Student: The target is the beta sliding clamp from Bacillota, with this sequence: MKFNCSKESLMAALTIAQKAVSSKTTLTILEGILFSAADNKLLLRSTDLEIGVEVTIPAEVEKEGEIVLTASIIGELIRKMSGSDIFFESNENHQIKIECLLSNFTLKGLSSEEFPAFPEIIDDHIFSIDAGVLKELIKGTLFSVATNENIPVLTGVKIELHADDINLIALDGYRLALKSGKIKNNLTEDLSVIIPSKSLSEINKVLSNYSGDVTVKFSKNQIFFEMDNTQFTSRLLEGDFINYKQIIPVEKATQVKINRRLLLESSERAALLAREGKNNLIKMDFNQDQLILTSNADIGDVFEVIPIENSGESLKIAFNSKFLIEALRVIEGDELMIDMTTSVGPGVLLPIEGNNFIYLILPVRIAEEN

The starting minibinder is: MLKLRAEILQDEDGDFFEFALYVDDNFLLFQQTEDNDDDDAIDAALYFLENSPFGDEIDEFEVER

Predicted starting complex, target first:
């Protein structure tokens, strides 16, 4: 194999390919990145068997071939090169010579024969979504996934597709995040899949500097994201997602309009003491024109007063401050609605207008109600 | 029509209780309580079910320790 390419293009591609490389694996070849030079292109492939990445960049290919190079070594080496062009030449023994200006390196690689093939999908379903919309959907939901694997489907995010609508849903059993957006297709079937949170997190990192459309293809067990010169693939979680619609109340007894930033800042202050106890408990007394927020610990007390507009009943309820703060941080806008039923029913955070998100938080039951 | 089951759970220190709610043997949610007493956690589960969005659809109900 013999080729040369731009350092700039290669570093960008290596940064993306690194997302699918595991630092610890029982299969040593998966610590590497596949380099495949052909057709005046360099293809980089990486996988940890759950996630896969392919990135293609321009290259001047003199002799076609493939090699697997250790990701941590090649990534650091190219980063430290000072020239704009990198020259590669491998031999039949999988040794590769790398030249940049006056610097010469020889690395030992591995044969490509045992490197996993990139998954192929029978094109069952395909849609297109704006990268900005996808980023907002991920930001608005990913934080709510379960971190333990006691219920495996809760470690993923549900993607629901209806005509030109897309919903992302994440829940851990204590709180729920639902965020809605539009796709650039009008699908004839109602479709859903569950994507692992790690996969969605890595895709979100790739999206952070990308503008344009993302083409998404999926079957029941695999999903693909195509963005410019990059393909990202992930296995899907099996099983039925929780019937989250059963958690969402159909009626409300208390409906509060409140300033988002005031609530967030008061909750953050109260959380300093709530962290000294268990469940990060904050107590909230919703009167008609004010919210009294309290938190108590051995080391001190917090007492906050926030103006509200309450169009329903007064209510005393308690929440885990962590769940409340995480939701408030991702909501845009100056104000929000909080819909509530009883002291044991969920608090539901909603936009003032429209229906593009639902953040639901189950309360902590207070032993004595007034 | 619905079979509800609440499983009473306790943290490692035994200081706080929560319950896991199952609907037709499928997990639905957790609810945390401030109480440190098994009987208070059971009462919390029963109170939740009386005030739940499932209301009139409950056919069978069970609380487990």
């Amino acid at each position: 194999m013999k080729f040369n390419c731009s350092k700039e293009s290669l570093m960008a591609a290596l940064t993306i390919a690194q997302k699918a490389v595991s630092s610890k694996t029982t299969l040593t070849i998966l610590e590497g990145i596949l380099f495949s030079a052909a057709d005046n292109k360099l293809l980089l492939r990486s996988t940890d068997l759950e996630i896969g990445v392919e990135v293609t960049i321009p290259a001047e290919v003199e002799k076609e071939g493939e090699i697997v190079l250790t990701a941590s070594i090649i990534g650091e080496l190219i980063r430290k090169m000072s020239g704009s062009d990198i020259f590669f030449e491998s031999n039949e023994n999988h040794q590769i010579k790398i030249e940049c200006l006056l610097s010469n390196f020889t690395l030992k690689g591995l044969s490509s024969e045992e490197f996993p093939a990139f998954p192929e999908i029978i094109d069952d379903h395909i849609f297109s979504i704006d990268a900005g919309v996808l980023k907002e959907l991920i930001k608005g939901t990913l934080f709510s996934v379960a971190t333990n694997e006691n219920i495996p489907v809760l470690t993923g995010v549900k993607i629901e597709l209806h005509a030109d609508d897309i919903n992302l849903i994440a829940l851990d059993g204590y709180r729920l995040a639902l965020k809605s957006g539009k796709i650039k297709n009008n699908l004839t079937e109602d479709l859903s899949v569950i994507i692992p949170s790690k996969s969605l997190s890595e895709i979100n990192k790739v999206l952070s500097n990308y503008s344009g459309d993302v083409t998404v293809k999926f079957s029941k067990n695999q999903i693909f994201f195509e963005m410019d010169n990059t393909q990202f693939t992930s296995r899907l979680l099996e099983g039925d997602f929780i019937n989250y619609k059963q958690i969402i109340p159909v009626e409300k007894a208390t409906q509060v309009k409140i300033n988002r930033r005031l609530l967030l800042e008061s909750s953050e202050r109260a959380a300093l003491l709530a962290r000294e106890g268990k469940n990060n408990l904050i107590k909230m007394d919703f009167n008609q024109d004010q919210l009294i927020l309290t938190s108590n610990a051995d080391i001190g007390d917090v007492f906050e007063v926030i103006p509200i507009e309450n169009s329903g009943e007064s209510l005393k309820i308690a929440f885990n401050s962590k769940f409340l703060i995480e939701a408030l941080r991702v909501i845009e806008g100056d104000e929000l609605m909080i819909d509530m039923t009883t002291s044991v029913g969920p608090g539901v955070l909603l936009p003032i207008e429209g229906n593009n998100f639902i953040y639901l938080i189950l309360p902590v039951r207070i032993a004595e109600e007034n | 029509m619905l079979k509800l089951r609440a499983e009473i759970l306790q943290d490692e220190d035994g200081d706080f209780f929560e319950f896991a709610l199952y609907v037709d043997d499928n997990f639905l949610l957790f609810q945390q309580t401030e109480d440190n007493d098994d009987d208070d956690a059971i009462d919390a589960a029963l109170y939740f079910l009386e005030n739940s969005p499932f209301g009139d659809e409950i056919d069978e109900f069970e609380v487990e320790r």

Tutor: Every structure here is computed, and each verdict on binding comes from a prediction, not a measurement.

Student: What happens when the first step combines F27E, A44L and Y47A?

Tutor: The variant scores far below the starting sequence and is dropped. Originally, the binder's Phe27, on its third strand, rests against the target's Ile151, Leu154 and Gly173. Ala44 and Tyr47, on its first helix, meet the target's Arg365 and Val344, respectively. The variant has no reliable placement, so its contacts are unknown. A carboxylate in a greasy patch is plausibly costly, but any of the three substitutions could be responsible.

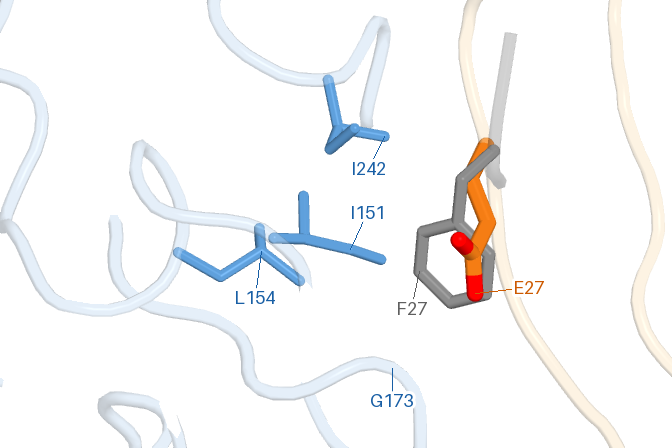
F27E, with the variant overlaid on the earlier pose, shows the old side chain in gray, the new in orange, and target residues Ile151, Leu154, Gly173 and Ile242 in blue. Only one of the repeated predictions is pictured each time, with dashes for its possible hydrogen bonds; some don't hold up in repeat predictions, and the text doesn't count them.

Student: How about D11N, L29I and A44V?

Tutor: This set is computed to be unfavorable, and the parent sequence stays. The binder's Asp11, on the first strand, only grazes the target's Lys278, while Leu29, on the third, fits against the target's Ile247 and Leu362. Isoleucine and valine branch close to the backbone, which might disturb the fit at position 29 or the helix at 44. With the pose again uncertain, that remains a guess.

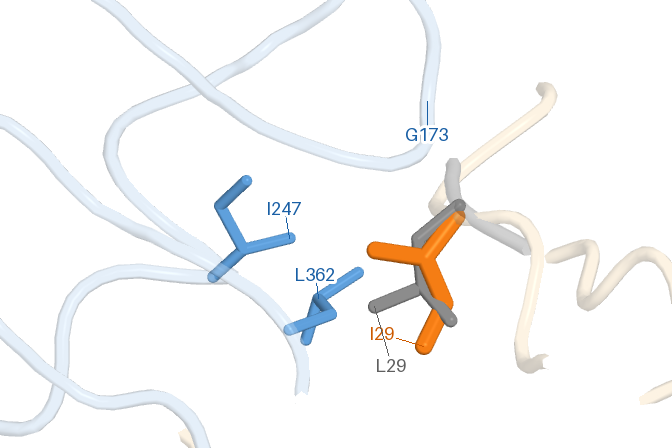
L29I is shown with the target's Gly173, Ile247 and Leu362.

Student: What does E34Q do?

Tutor: It scores level with the parent sequence and is not kept. Either residue at this binder loop position makes a backbone hydrogen bond with the backbone of the target's Arg365. The neutral glutamine also lies against the target's Leu281, Val364 and Ile366, and the binder's Thr33 gains a backbone hydrogen bond to the target's Asn279. These additions bring no evident benefit.

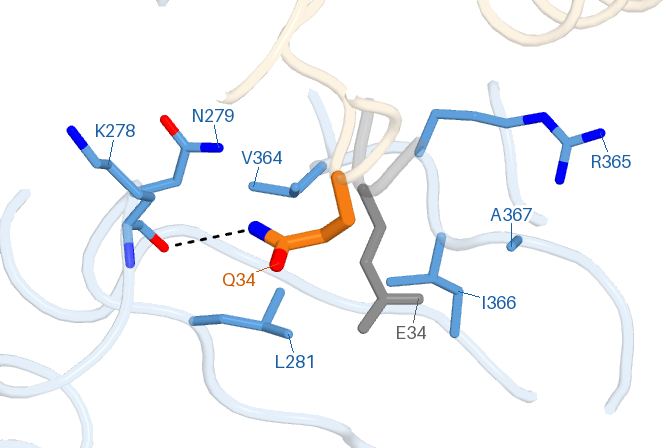
E34Q is shown among target residues including Asn279, Leu281, Val364, Arg365 and Ile366.

Student: And L29H?

Tutor: It scores far below the parent sequence, so leucine stays. The variant cannot be placed with confidence, and this time a single substitution is responsible. I infer that the target's Ile247 and Leu362 suit a flexible hydrocarbon side chain much better than a flat, polar ring.

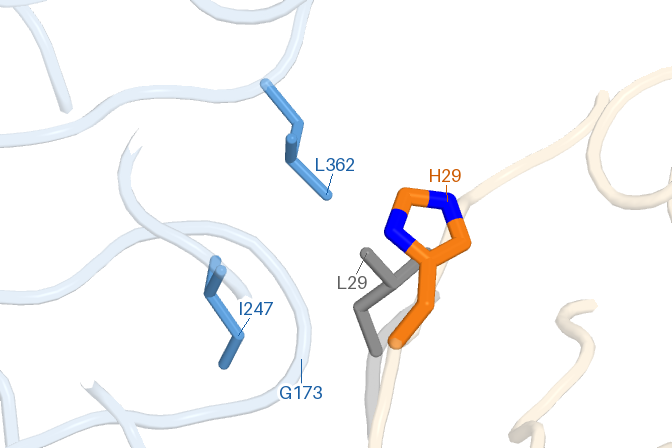
L29H appears beside the target's Gly173, Ile247 and Leu362.

Student: The next step has G14T, F30R and E34Q together. How does it fare?

Tutor: The combination is computed to be favorable and becomes the parent sequence. On the binder's third strand, Phe30 lies against the target's Gly173 and Tyr174, with a backbone hydrogen bond to Gly173. Arg30 keeps all that, adding a salt bridge to the target's Glu149 and a hydrogen bond to the backbone of Asp172. Arginine suits such a site because its long stem can pack while its charged tip reaches polar partners.

In the binder's loops, Thr14 touches the target's Lys278, where glycine had no steady contact, and Gln34 meets the target's Leu281 and Ile366. The binder's Asp15 loses its salt bridge to Lys278, and its Gln32 trades a hydrogen bond with the target's Asn279 for one with Asn320. Arg30 is an appealing explanation, but this step cannot divide the credit.

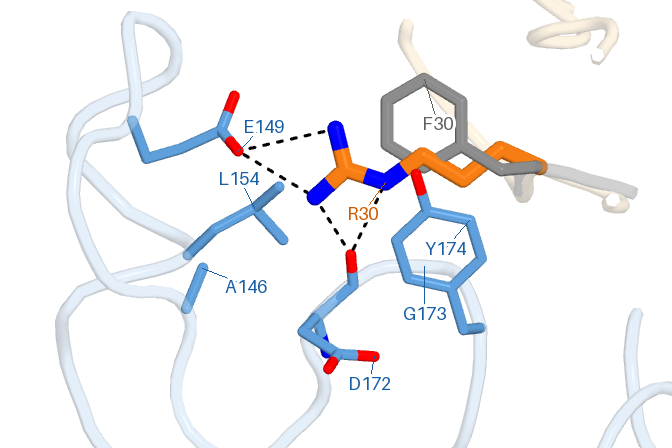
F30R is shown with target residues including Glu149, Asp172, Gly173 and Tyr174.

Student: What about Q32M on that background?

Tutor: It is computed to be neutral and is set aside. The binder's Gln32, on the third strand, sits against the target's Tyr174 and Val364 and pairs its backbone with that of Arg365. Methionine preserves this, giving up the hydrogen bond to the target's Asn320 while reaching Phe323. A polar contact and a nonpolar one seem to trade evenly.

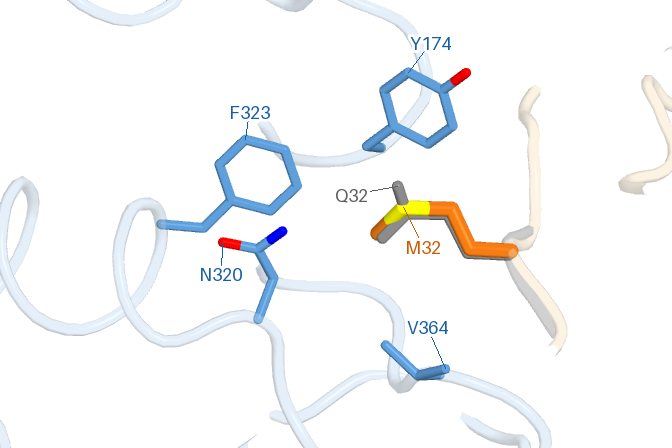
Q32M is shown with the target's Tyr174, Asn320, Phe323 and Val364.

Student: How does F54L compare?

Tutor: It scores above the parent sequence and is carried forward. Phe54, on the binder's second helix, leans on the target's Gln246, which the smaller leucine hardly reaches. Elsewhere, the binder's Gln34 gains contact with the target's Asn279, and its Asn51 with the target's Val344. Removing bulk may let the binder settle differently, but the local contacts do not explain the gain.

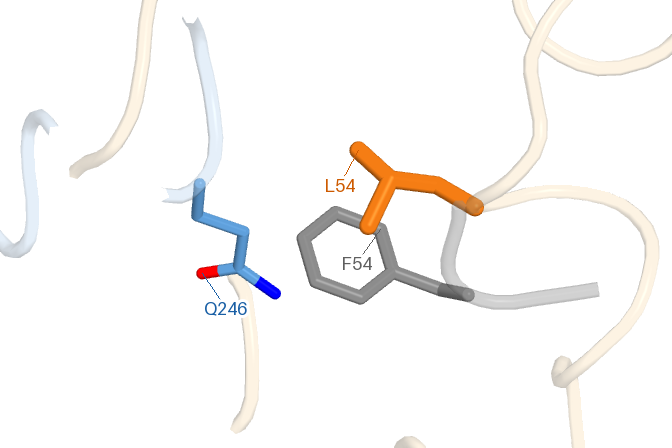
F54L appears next to the target's Gln246.

Student: With Leu54 in place, what does Q32M do?

Tutor: The variant scores about even with the parent sequence, which is retained. Methionine again exchanges the hydrogen bond to the target's Asn320 for contact with Phe323. The binder's Gln34 also slips away from the target's Asn279 and Leu281, at no apparent cost.

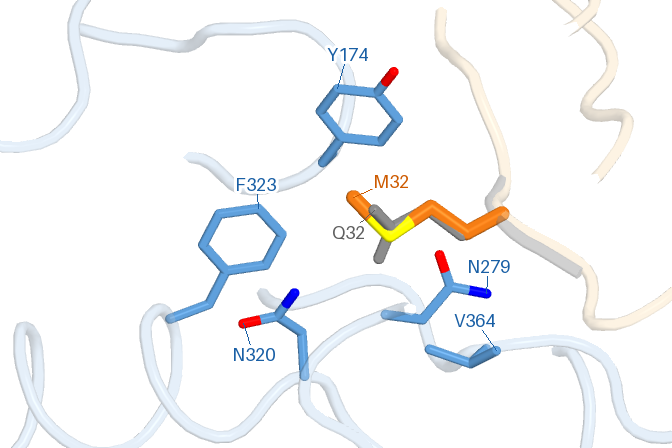
Q32M is shown with the target's Tyr174, Asn279, Asn320, Phe323 and Val364.

Student: What comes of Y47E?

Tutor: This substitution is computed to be favorable, and it joins the parent sequence. Tyr47, on the binder's first helix, by now touches both Val344 and Arg365 of the target. Glutamate keeps the Val344 contact and forms a salt bridge with Arg365, so complementary charge is a likely reason for the gain.

Other contacts shift too. The binder's Leu29 regains the target's Ile247, and the backbone of its Asp40 forms a hydrogen bond to Arg365. Meanwhile, the binder's Thr33 and Phe48 loosen from Arg365 and Val344, respectively.

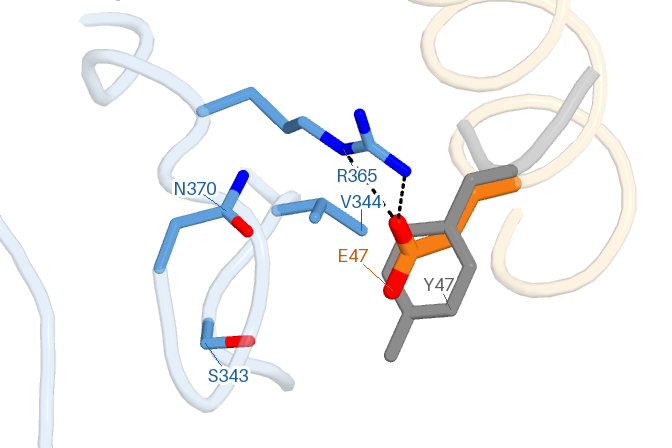
Y47E is shown with the target's Ser343, Val344, Arg365 and Asn370.

Student: And Q32M alongside Glu47?

Tutor: Once more it scores neither above nor below the parent sequence, so Gln32 remains. The same exchange of the target's Asn320 for Phe323 occurs. Across these backgrounds, either long, uncharged side chain serves, perhaps because both preserve the backbone pairing and the contacts with the target's Tyr174 and Val364.

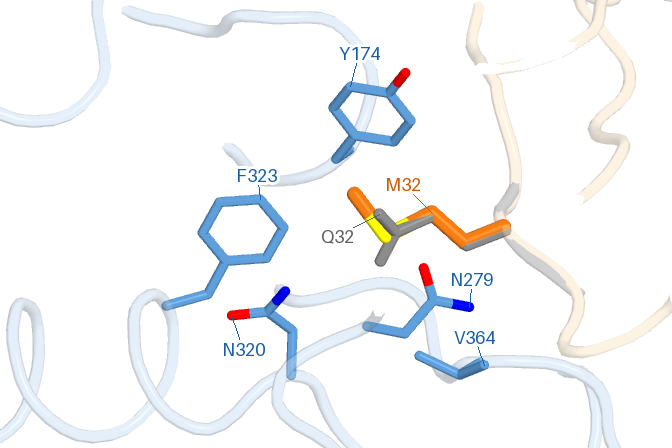
Q32M appears among the target's Tyr174, Asn279, Asn320, Phe323 and Val364.

Student: What is the result for T33R?

Tutor: It is computed to be strongly unfavorable and is discarded. Thr33, in the loop after the binder's third strand, only brushes the target's Asn279, Val364 and Arg365. Arginine presses against Arg365, bringing positive charges together, and that repulsion probably explains the drop. The binder's Asn51 also loses the target's Val344, while its Phe27 picks up the target's Ile242.

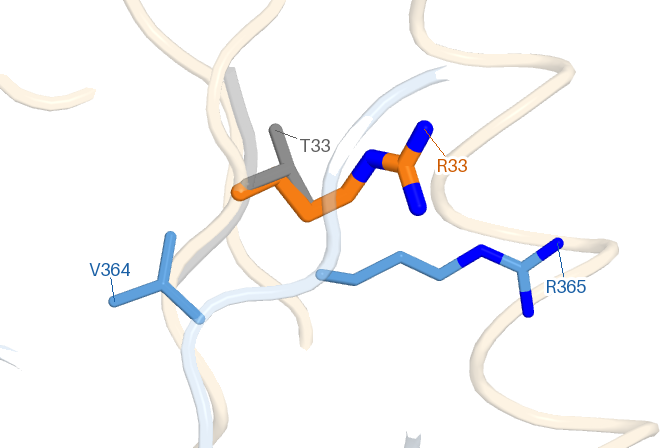
T33R is shown beside the target's Val364 and Arg365.

Student: How does R30H do?

Tutor: Histidine scores below arginine, so the parent sequence stands. It retains the backbone hydrogen bond with the target's Gly173 and the packing against Gly173 and Tyr174. Being shorter and mostly uncharged, it loses the salt bridge to the target's Glu149 and the hydrogen bond to the backbone of Asp172. This suggests that arginine's tip contributes, though it does not measure Arg30 against the original phenylalanine.

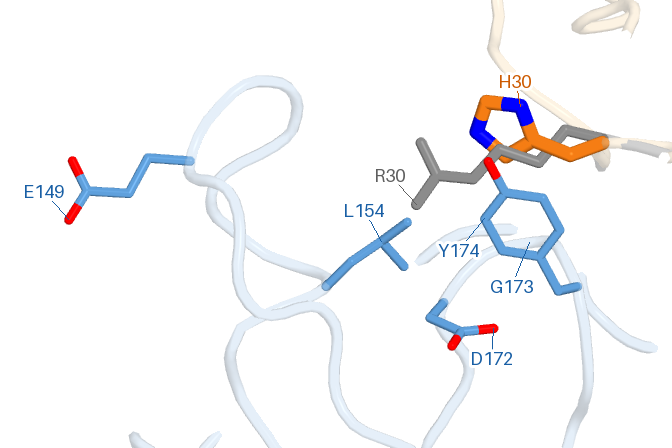
R30H is shown with the target's Glu149, Leu154, Asp172, Gly173 and Tyr174.

Student: And D40E?

Tutor: The outcome is computed to be essentially unchanged, and Asp40 stays. At this position on the binder's first helix, a backbone hydrogen bond to the target's Arg365 gives way to a salt bridge from the longer glutamate. Arg365 already pairs with the binder's Asp35 and Glu47, so another acid may have little to add.

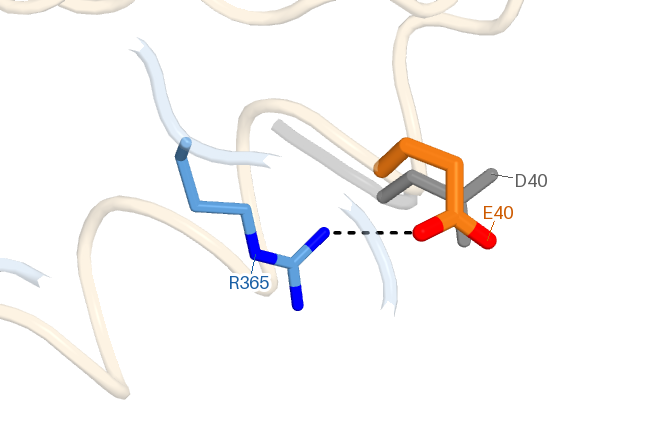
D40E appears with the target's Arg365.

Student: What about D43E, E47M and F48Y together?

Tutor: That variant scores far below the parent sequence and is not adopted. All three lie on the binder's first helix. Glu43 forms a salt bridge with the target's Arg365, which aspartate only skimmed. Met47 keeps the contact with the target's Val344 but loses the salt bridge to Arg365. Tyr48, like phenylalanine, makes only glancing contact with the target's Val344 and Leu362, and the binder's Leu28 loses the target's Gln246. Removing Glu47's charge is a plausible cause, given the Y47E step, but the substitutions are not separated.

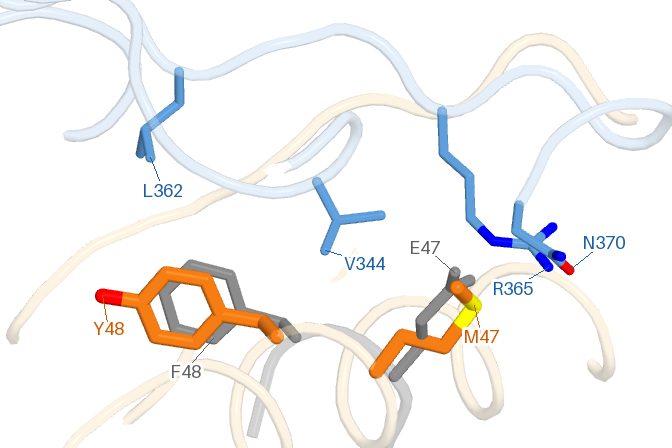
E47M and F48Y are shown with the target's Val344, Leu362, Arg365 and Asn370.

Student: What does F27L do?

Tutor: It is computed to be unfavorable, so Phe27 is kept. Leucine still meets the target's Ile151 and Leu154 but no longer reaches Gly173. Nearby, the binder's Val23 and Leu28 gain contact with the target's Ile242, while Leu28 loses the target's Gln246 and Leu29 loses Ile247. The larger ring seems to fill this patch better and help seat the strand.

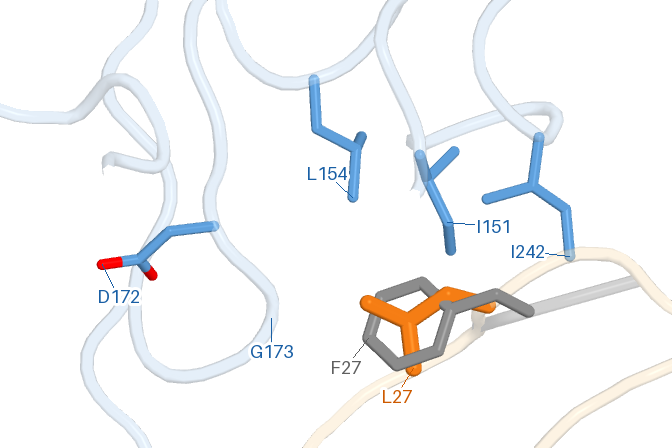
F27L is shown with the target's Ile151, Leu154, Asp172, Gly173 and Ile242.

Student: Which design is best overall?

Tutor: The one carrying G14T, F30R, E34Q, Y47E and F54L. It scores far above the start, with a confidently predicted interface. Its sequence is: MLKLRAEILQDEDTDFFEFALYVDDNFLLRQQTQDNDDDDAIDAALEFLENSPLGDEIDEFEVER

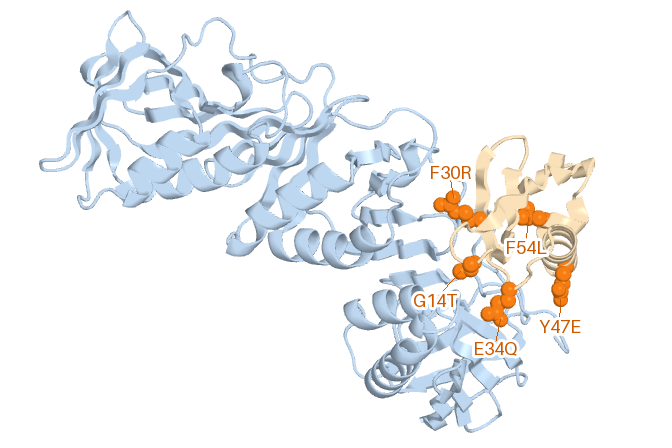
The final complex shows the target in pale blue, the binder in pale orange, and side chains that differ from the start as orange spheres.

Student: So what does this target want from a binder?

Tutor: The predictions favor an interface built on the binder's third strand and following loop, with backbone hydrogen bonds from position 30 to the target's Gly173 and from 32 and 34 to its Arg365. They favor phenylalanine at 27 against the target's Ile151 and Leu154, leucine at 29 against Ile247 and Leu362, and arginine at 30 reaching Glu149 and Asp172. Position 32 accepts glutamine or methionine. On the binder's helices, they prefer glutamate at 47, facing the target's Arg365, and leucine over phenylalanine at 54.

They disfavor shrinking 27 to leucine, histidine at 29 or 30, and a positive charge at 33 beside the target's Arg365. Extra contacts alone, even a new salt bridge, need not improve predicted binding.